We begin with a nanobody that has no settled way of sitting on its target, the archaeal large ribosomal subunit protein uL13. Nothing here has been tested at the bench: all structures and all effects on binding are computed predictions.

The target: MSGMNIDGDNMILGRMANEVAQYLLAGQNVTIVNAEKVIITGNKENIFKRFKHRTDLSDRANPTHGPFFPKTPARIVRRTIRGMLPWRKPSGRAAYRRLRVFEGVPETLDGTDFTKIENADGARLGTHKIMRVDELSRYLRGE

The starting nanobody: DVQLVESGGGLVQPGGSLRLSCAASESITRKNILAWYRQGPGEQRELVAVILSGDRTNYADSVKGRFTISRDNAKNMVYLLMSNLRPEDTAVYYCNRNANAPWGQGTQVTVSS

Predicted complex (target, then binder):
Amino acid sequence: MSGMNIDGDNMILGRMANEVAQYLLAGQNVTIVNAEKVIITGNKENIFKRFKHRTDLSDRANPTHGPFFPKTPARIVRRTIRGMLPWRKPSGRAAYRRLRVFEGVPETLDGTDFTKIENADGARLGTHKIMRVDELSRYLRGE
Amino acid sequence: DVQLVESGGGLVQPGGSLRLSCAASESITRKNILAWYRQGPGEQRELVAVILSGDRTNYADSVKGRFTISRDNAKNMVYLLMSNLRPEDTAVYYCNRNANAPWGQGTQVTVSS
Repeated sequence: MSGMNIDGDNMILGRMANEVAQYLLAGQNVTIVNAEKVIITGNKENIFKRFKHRTDLSDRANPTHGPFFPKTPARIVRRTIRGMLPWRKPSGRAAYRRLRVFEGVPETLDGTDFTKIENADGARLGTHKIMRVDELSRYLRGE
Repeated sequence: DVQLVESGGGLVQPGGSLRLSCAASESITRKNILAWYRQGPGEQRELVAVILSGDRTNYADSVKGRFTISRDNAKNMVYLLMSNLRPEDTAVYYCNRNANAPWGQGTQVTVSS
């Protein structure tokens, strides 16, 4: 089985997620590592506000209801990709099942060749404002 | 809205070669993800080859080293060059953007001694 193994380090979250969603819809299995090192472009305070607003819209007012919005790096990346899939259709759910996301690189993947997605690589940004997903995660968790 | 039409299938001997073509109704760019799939007799459709944004390619293990996907954006074409064909490659081959888009009729490839 052919799978894509993607190094998330310095990948722009939105661009990477869009590309990965299309890979998944085409039927490709995808593994993303180093989810905590994925980056988000833009003003840090605006990014914090936007993601904090999302977490506040969950069922936080009634903590006995369902899961809260994800705050860990791997889950933030997974949820971003899920948002780009046709979730209401079986094909979108099947695509989502082909996705694996990890913080760091798990031992079971030692020796695996990982690749970068050219269109999402932060190396092309020059002097843009960026924030890593691990920093966002710490903020959302109150750290 | 982009419609894709497959052609180039046929009967070929083991070890032979074929080039499949996929004609798009509208302009294709480097941002498009396009793929070849196949469905053998009594089997589920499977992904065979994909050409990704930036022209990066990936292949099913069963065809790696024998099949090559490529595209010509000026001609709105995607190709699958199949070499060293085996009887197990016998299938209807489909070109598509993703599994959600409508499927074309496909093109039959038959590898028989």

Residues are numbered sequentially along each chain, without an antibody numbering scheme. Each trial mutates the binder and is compared with the best design so far, which we call the parent.

Our first trial combines Tyr59Val in CDR2 with Asn98Trp in CDR3, and it would seem that the pair lowers predicted affinity. One mutation removes an aromatic ring and the other adds a bulky one. Neither design settles on the target, so we have no contacts to explain the drop. We keep the starting design.

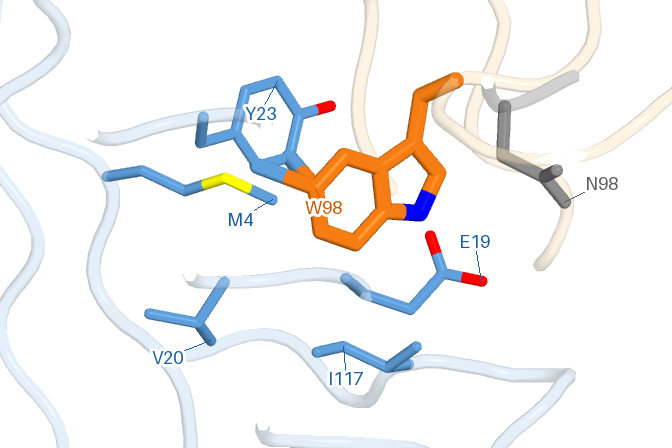
Asn98Trp, with the old binder laid onto the new pose, showing the old side chain in gray, the new in orange, and target Met4, Glu19, Val20, Tyr23 and Ile117 in blue. Dashes in these pictures mark polar contacts in a single prediction; the discussion ignores those that don't recur across predictions.

Following Lys31Tyr, in CDR1, the target is predicted to be bound better than by the parent. A flexible, positive side chain becomes a neutral aromatic one. The tyrosine makes no lasting contact with the target, so any benefit is presumably indirect. Tyr31 is carried forward.

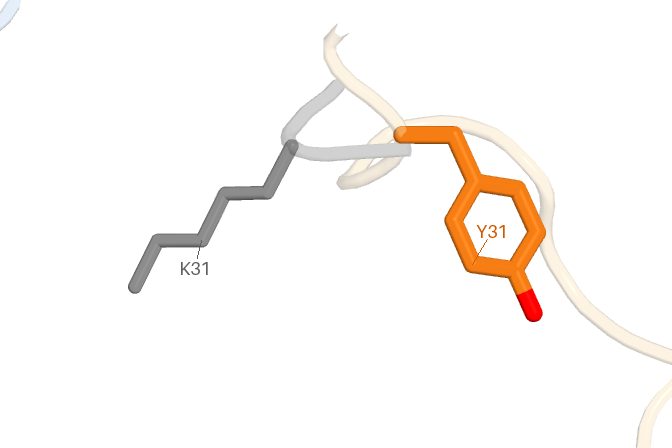
Lys31Tyr, with no target residue close enough to be drawn.

With Ser53Arg, in CDR2, the modelled binder holds the target more firmly. The serine only grazes the target's Tyr23, whereas the arginine forms a salt bridge with Glu19 on the same helix. Its length and positive charge probably let it reach a partner that serine cannot. Arg53 joins the parent.

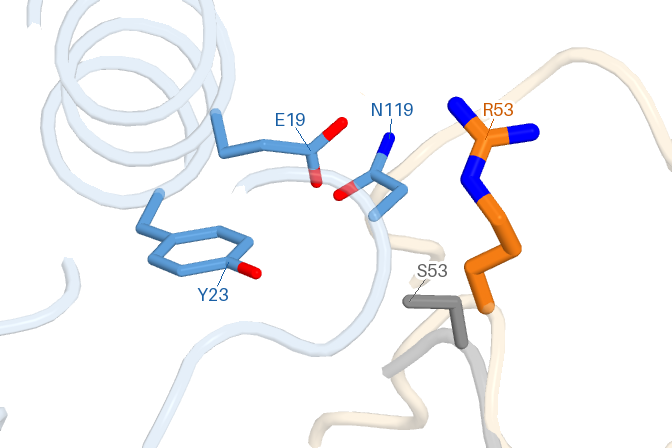
Ser53Arg with target Glu19, Tyr23 and Asn119.

For Ala99Gly, in CDR3, the computed outcome is strongly negative for binding. Ala99 makes a backbone-to-backbone hydrogen bond with the target's Leu25. Glycine merely brushes Leu25 and Ala26, and elsewhere the binder's Asn58 loses its packing against target Met1. Glycine has the atoms for that bond, but its flexibility may keep the loop from holding them in place. Ala99 stays.

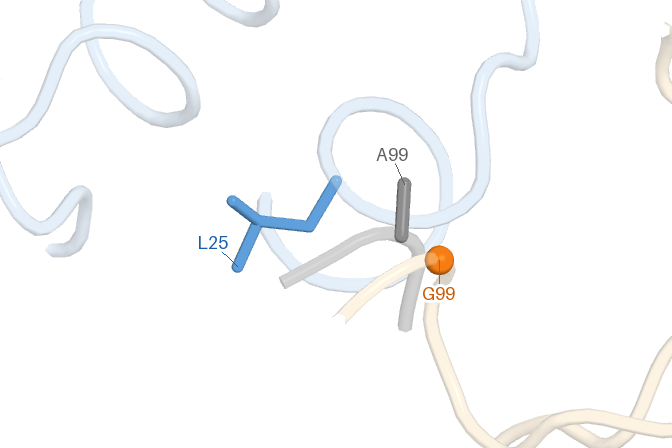
Ala99Gly with target Leu25.

The binder with both Leu52Phe in CDR2 and Ala99Leu in CDR3 is predicted to underperform the parent. Phe52 lies against the target's Met4 and Tyr23, as leucine does. Leu99 keeps the backbone bond to Leu25 and adds packing on Ala26 and Gly27. However, the binder's Ile33 comes away from target Gln22, and its Asn58 from Met1. Extra bulk may shift the fit, though this trial cannot tell us which mutation is responsible. Neither is kept.

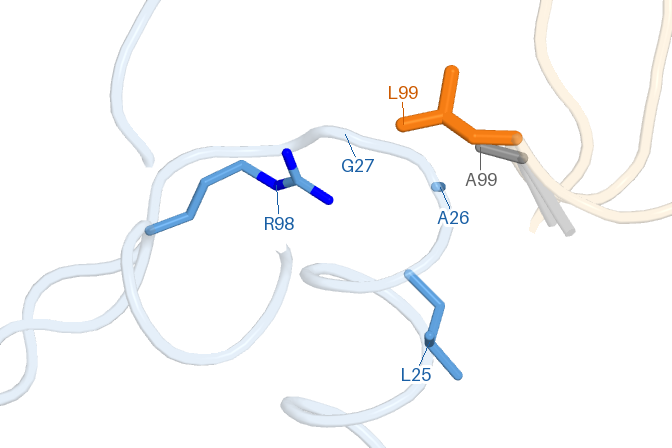
Ala99Leu with target Leu25, Ala26, Gly27 and Arg98.

Here is the binder carrying Asn100Ala, in CDR3, which falls far short of the parent in predicted binding. Asn100 hydrogen-bonds to the target's Ser91 and rests against it, while alanine, shorter and without a polar group, hardly reaches it. Over in CDR1, the binder's Asn32 also loses its hydrogen bond to target Glu19, which suggests that Asn100 helps seat the wider interface. We keep the asparagine.

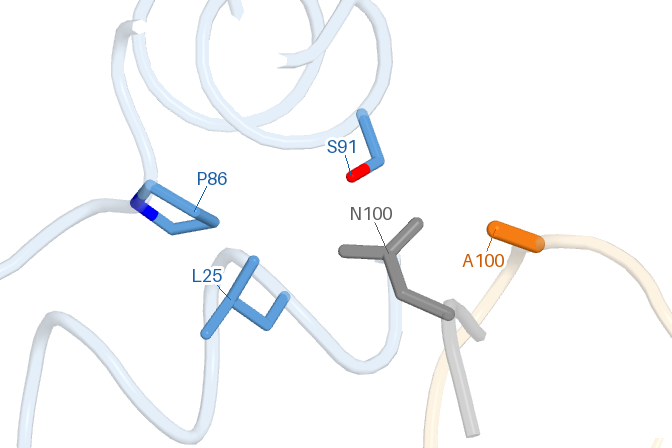
Asn100Ala with target Leu25, Pro86 and Ser91.

It would seem that Arg30Lys, in CDR1, leaves predicted affinity about where it was. Both side chains are long and positive, and neither stays in touch with the target, so there is little to gain or lose. The parent keeps Arg30.

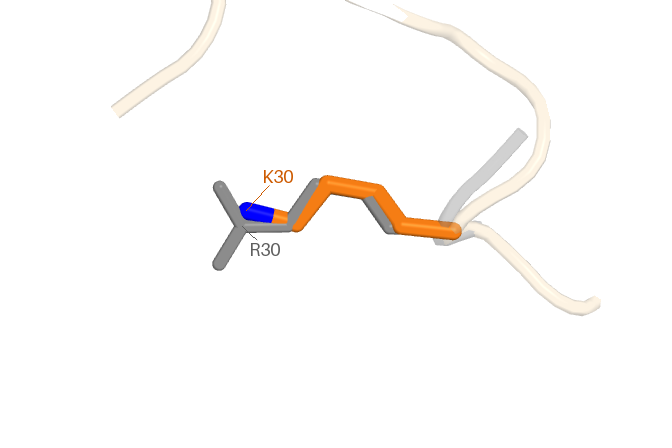
Arg30Lys, with no target residue near enough to be drawn.

Following Leu52Phe, this time on its own, the target is expected to be bound worse than by the parent. The ring retains the packing on target Met4 and Tyr23 and extends to Gln28. The binder's Asn32 gains a hydrogen bond to the backbone of Glu19 and packing on Tyr23, and its Asn58 gains a hydrogen bond to Ser2. These added contacts do not explain the decline, although leucine may simply fit this spot better than a rigid ring. Leu52 stays.

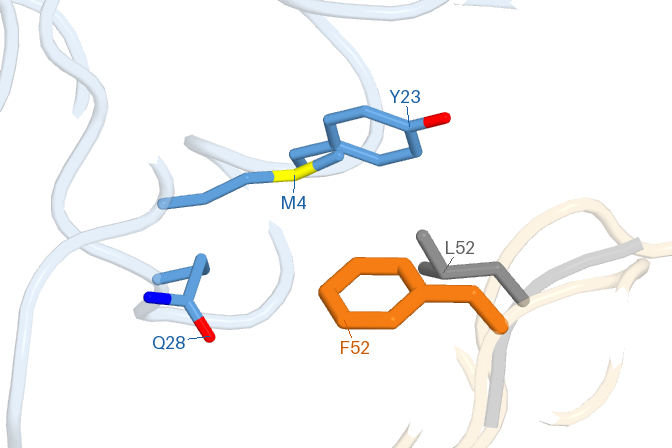
Leu52Phe with target Met4, Tyr23 and Gln28.

With Gly54Glu in CDR2 and Ala101Gly in CDR3, the binder is predicted to hold the target more firmly. Gly54 has no regular partner, and the glutamate only skims the target's Tyr23 and Glu118, the latter being an unlikely match in charge. Position 101 has no persistent contact before or after. The contacts offer no clear reason for the gain, and we cannot divide the credit. Both mutations go forward.

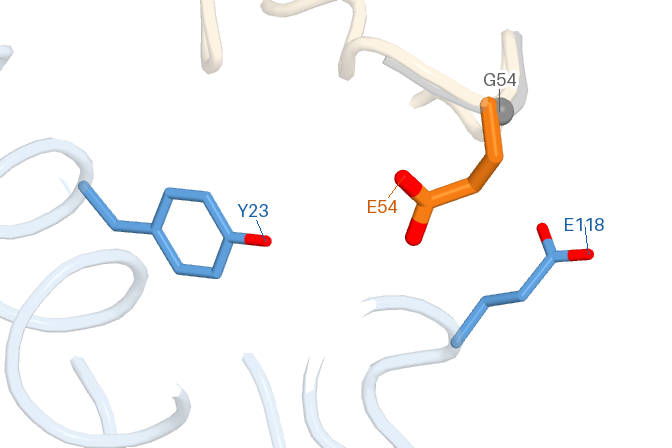
Gly54Glu with target Tyr23 and Glu118.

For Tyr59Arg, in CDR2, the computed effect on binding is sharply negative. Tyr59 makes only glancing contact with Met1 and Ser2 at the start of the target chain, yet with arginine the binder no longer finds a dependable pose. So light a contact hardly accounts for that, and the tyrosine may instead help shape the binder's own surface. We retain it.

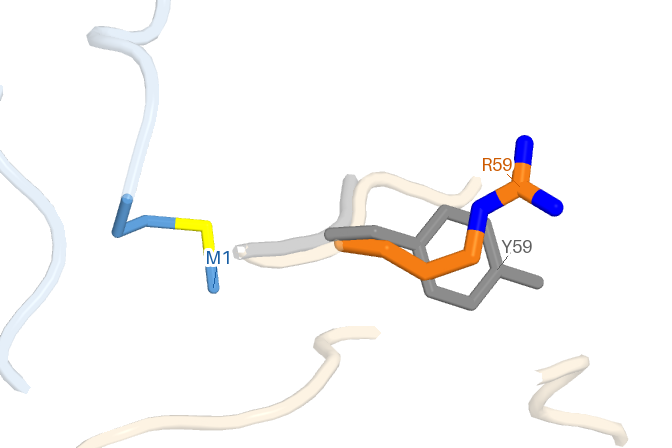
Tyr59Arg with target Met1, the variant laid onto the parent's pose.

The binder with Leu52Asp and Tyr59Phe, both in CDR2, underperforms the parent in predicted binding. Asp52 hydrogen-bonds to the target's Tyr23 and still packs there, but gives up leucine's contact with Met4. Phe59 just brushes Met1 and no longer Ser2. The binder's Asn32 gains a backbone hydrogen bond to Gln22, and its Glu54 bonds to the backbone of Glu118 while coming close to that residue's negative charge. Lost hydrophobic packing and charge repulsion could outweigh the new bonds, but neither mutation is isolated. The parent is unchanged.

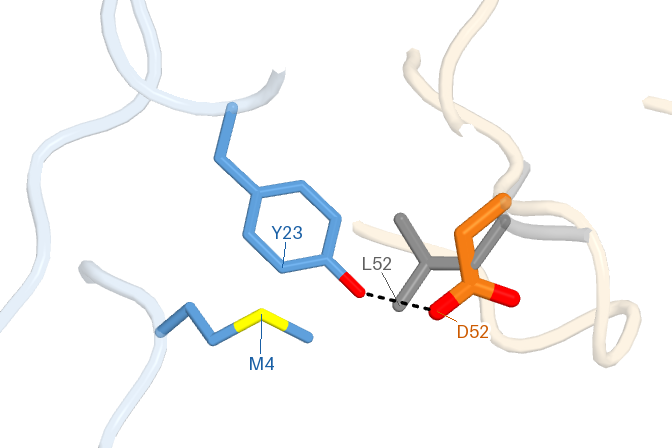
Leu52Asp with target Met4 and Tyr23.

Now consider the binder carrying Asn32Tyr and Ile33His, in CDR1, which is predicted to bind far less well than the parent. Asn32 hydrogen-bonds to the target's Glu19 and lies against Glu19 and Gln22, while Ile33 nestles against Gln22, Tyr23 and Ala26. With rings at both positions, the binder has no reliable pose. There may be too little room for them against the helix, though either one could be the cause. Both are discarded.

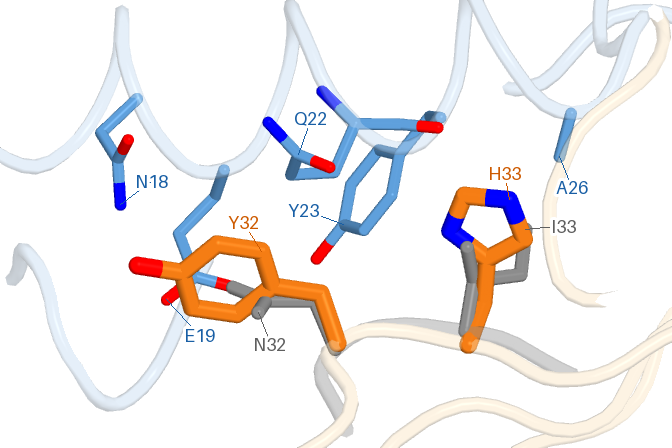
Asn32Tyr and Ile33His with target Asn18, Glu19, Gln22, Tyr23 and Ala26, the variant laid onto the parent's pose.

It would seem that Arg56Asn, in CDR2, lowers predicted affinity. The arginine hydrogen-bonds to and rests on Thr115, in a target loop. The asparagine loses that hold and makes a backbone hydrogen bond with Tyr23 instead. A long side chain is probably needed to reach the loop, and the new bond apparently does not compensate. Arg56 stays.

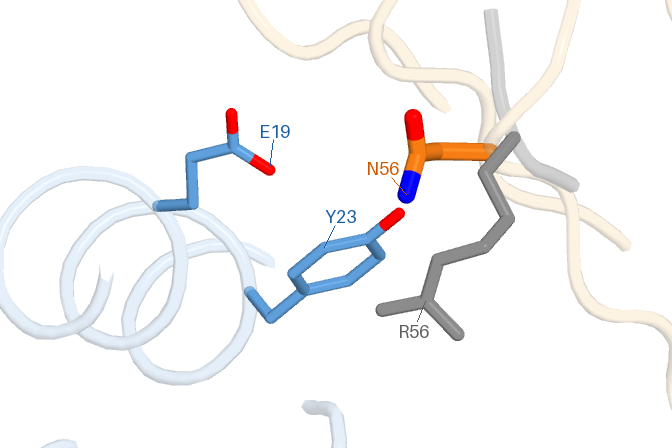
Arg56Asn with target Glu19 and Tyr23, the old binder laid onto the new pose.

Following Asn32Ser, in CDR1, the target is predicted to be bound better than by the parent. Serine preserves the hydrogen bond to target Glu19 and the packing on Gln22, giving up only the packing on Glu19. Its small hydroxyl may make that bond with less crowding against the helix. Ser32 enters the parent.

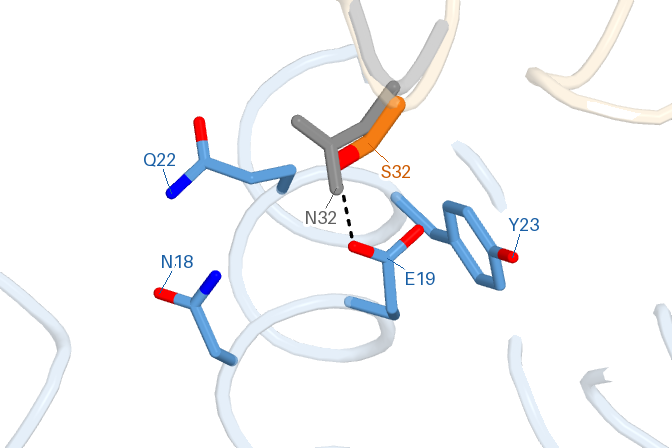
Asn32Ser with target Asn18, Glu19, Gln22 and Tyr23.

With Asn98Asp, in CDR3, the modelled binder holds the target about as firmly as before. The two side chains are similar in shape, and both only graze the target's Leu25 and Ala26. The added charge seems to find nothing there to attract or repel. We stay with Asn98.

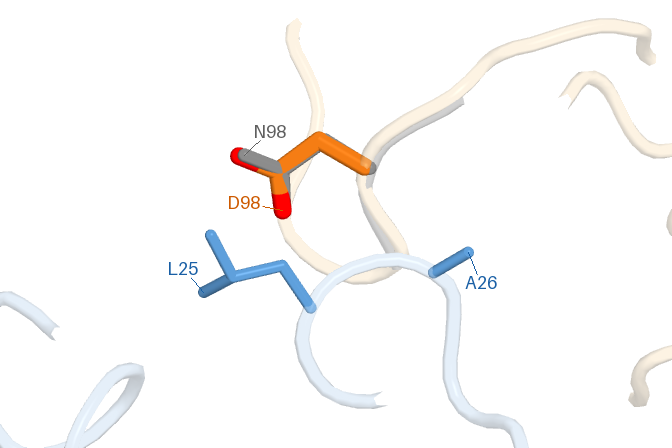
Asn98Asp with target Leu25 and Ala26.

For Arg97Pro, in CDR3, the computed outcome is essentially flat for binding. Arginine lightly touches the target's Gln22, Leu25 and Ala26, and proline still skims Gln22 and Ala26. Elsewhere, the binder's Asn58 gains a hydrogen bond to target Ser2. That so drastic a swap matters so little suggests that this side chain contributes little to the interface. Arg97 remains.

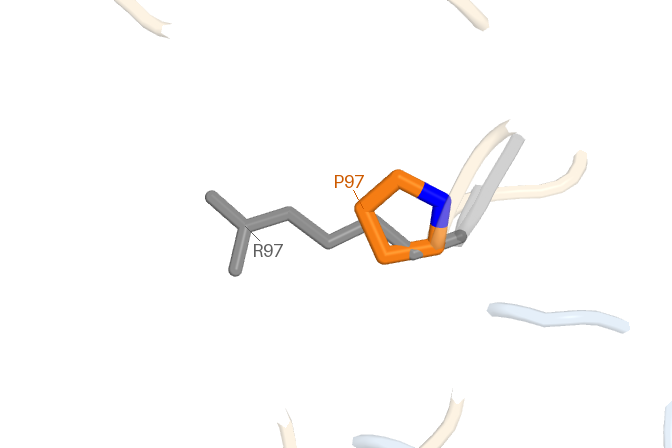
Arg97Pro, with no target residue within drawing range.

The best design overall therefore carries Lys31Tyr, Asn32Ser, Ser53Arg, Gly54Glu and Ala101Gly. It is predicted to bind far better than the starting nanobody, and its modelled interface is well defined.

Its sequence: DVQLVESGGGLVQPGGSLRLSCAASESITRYSILAWYRQGPGEQRELVAVILREDRTNYADSVKGRFTISRDNAKNMVYLLMSNLRPEDTAVYYCNRNANGPWGQGTQVTVSS

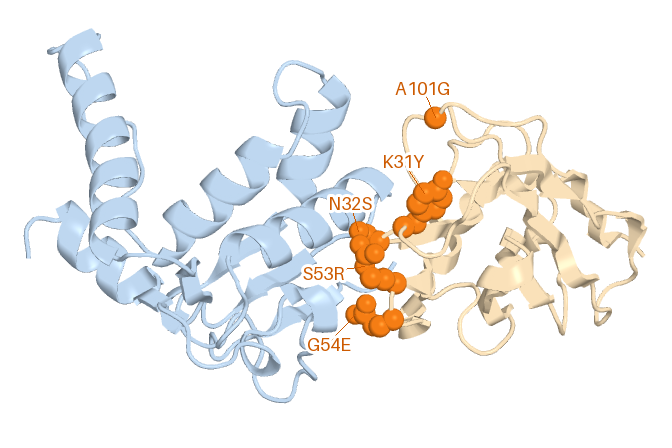
The whole final complex, with the target in pale blue, the binder in pale orange and the side chains that differ from the start as orange spheres.

So what does this target want? The predictions favor a binder centered on the helix that bears Glu19, Gln22, Tyr23, Leu25 and Ala26. The target's Glu19 is best met by a long, positive arginine at binder position 53 and a small hydrogen-bonding serine at 32. Beside them, the models favor medium-sized aliphatic side chains, with Ile33 against the helix and Leu52 against target Met4 and Tyr23. In CDR3, they favor alanine at 99, bonded through its backbone to target Leu25, and a polar asparagine at 100, reaching target Ser91.

Around that center, the predictions favor the long Arg56 against target Thr115, along with tyrosines at 31 and 59 and the pairing of Glu54 with Gly101, whose benefits the contacts leave unexplained. The final model also places the binder's Asn58 against target Met1, Ser2 and Gln28. Framework residues contribute too, though none was varied: Tyr37 bonds to the backbone of target Ala26, Leu47 packs on Met1 and Gly27, and Asp61 bonds to Ser2.

The predictions argue most strongly against glycine at 99, alanine at 100, arginine at 59, and rings at 32 and 33 together. They also disfavor phenylalanine at 52 and shortening Arg56 to asparagine, while the single swaps at 30, 97 and 98 make little difference. Throughout, they favor preserving the fit along the helix and the anchors around it over simply adding contacts.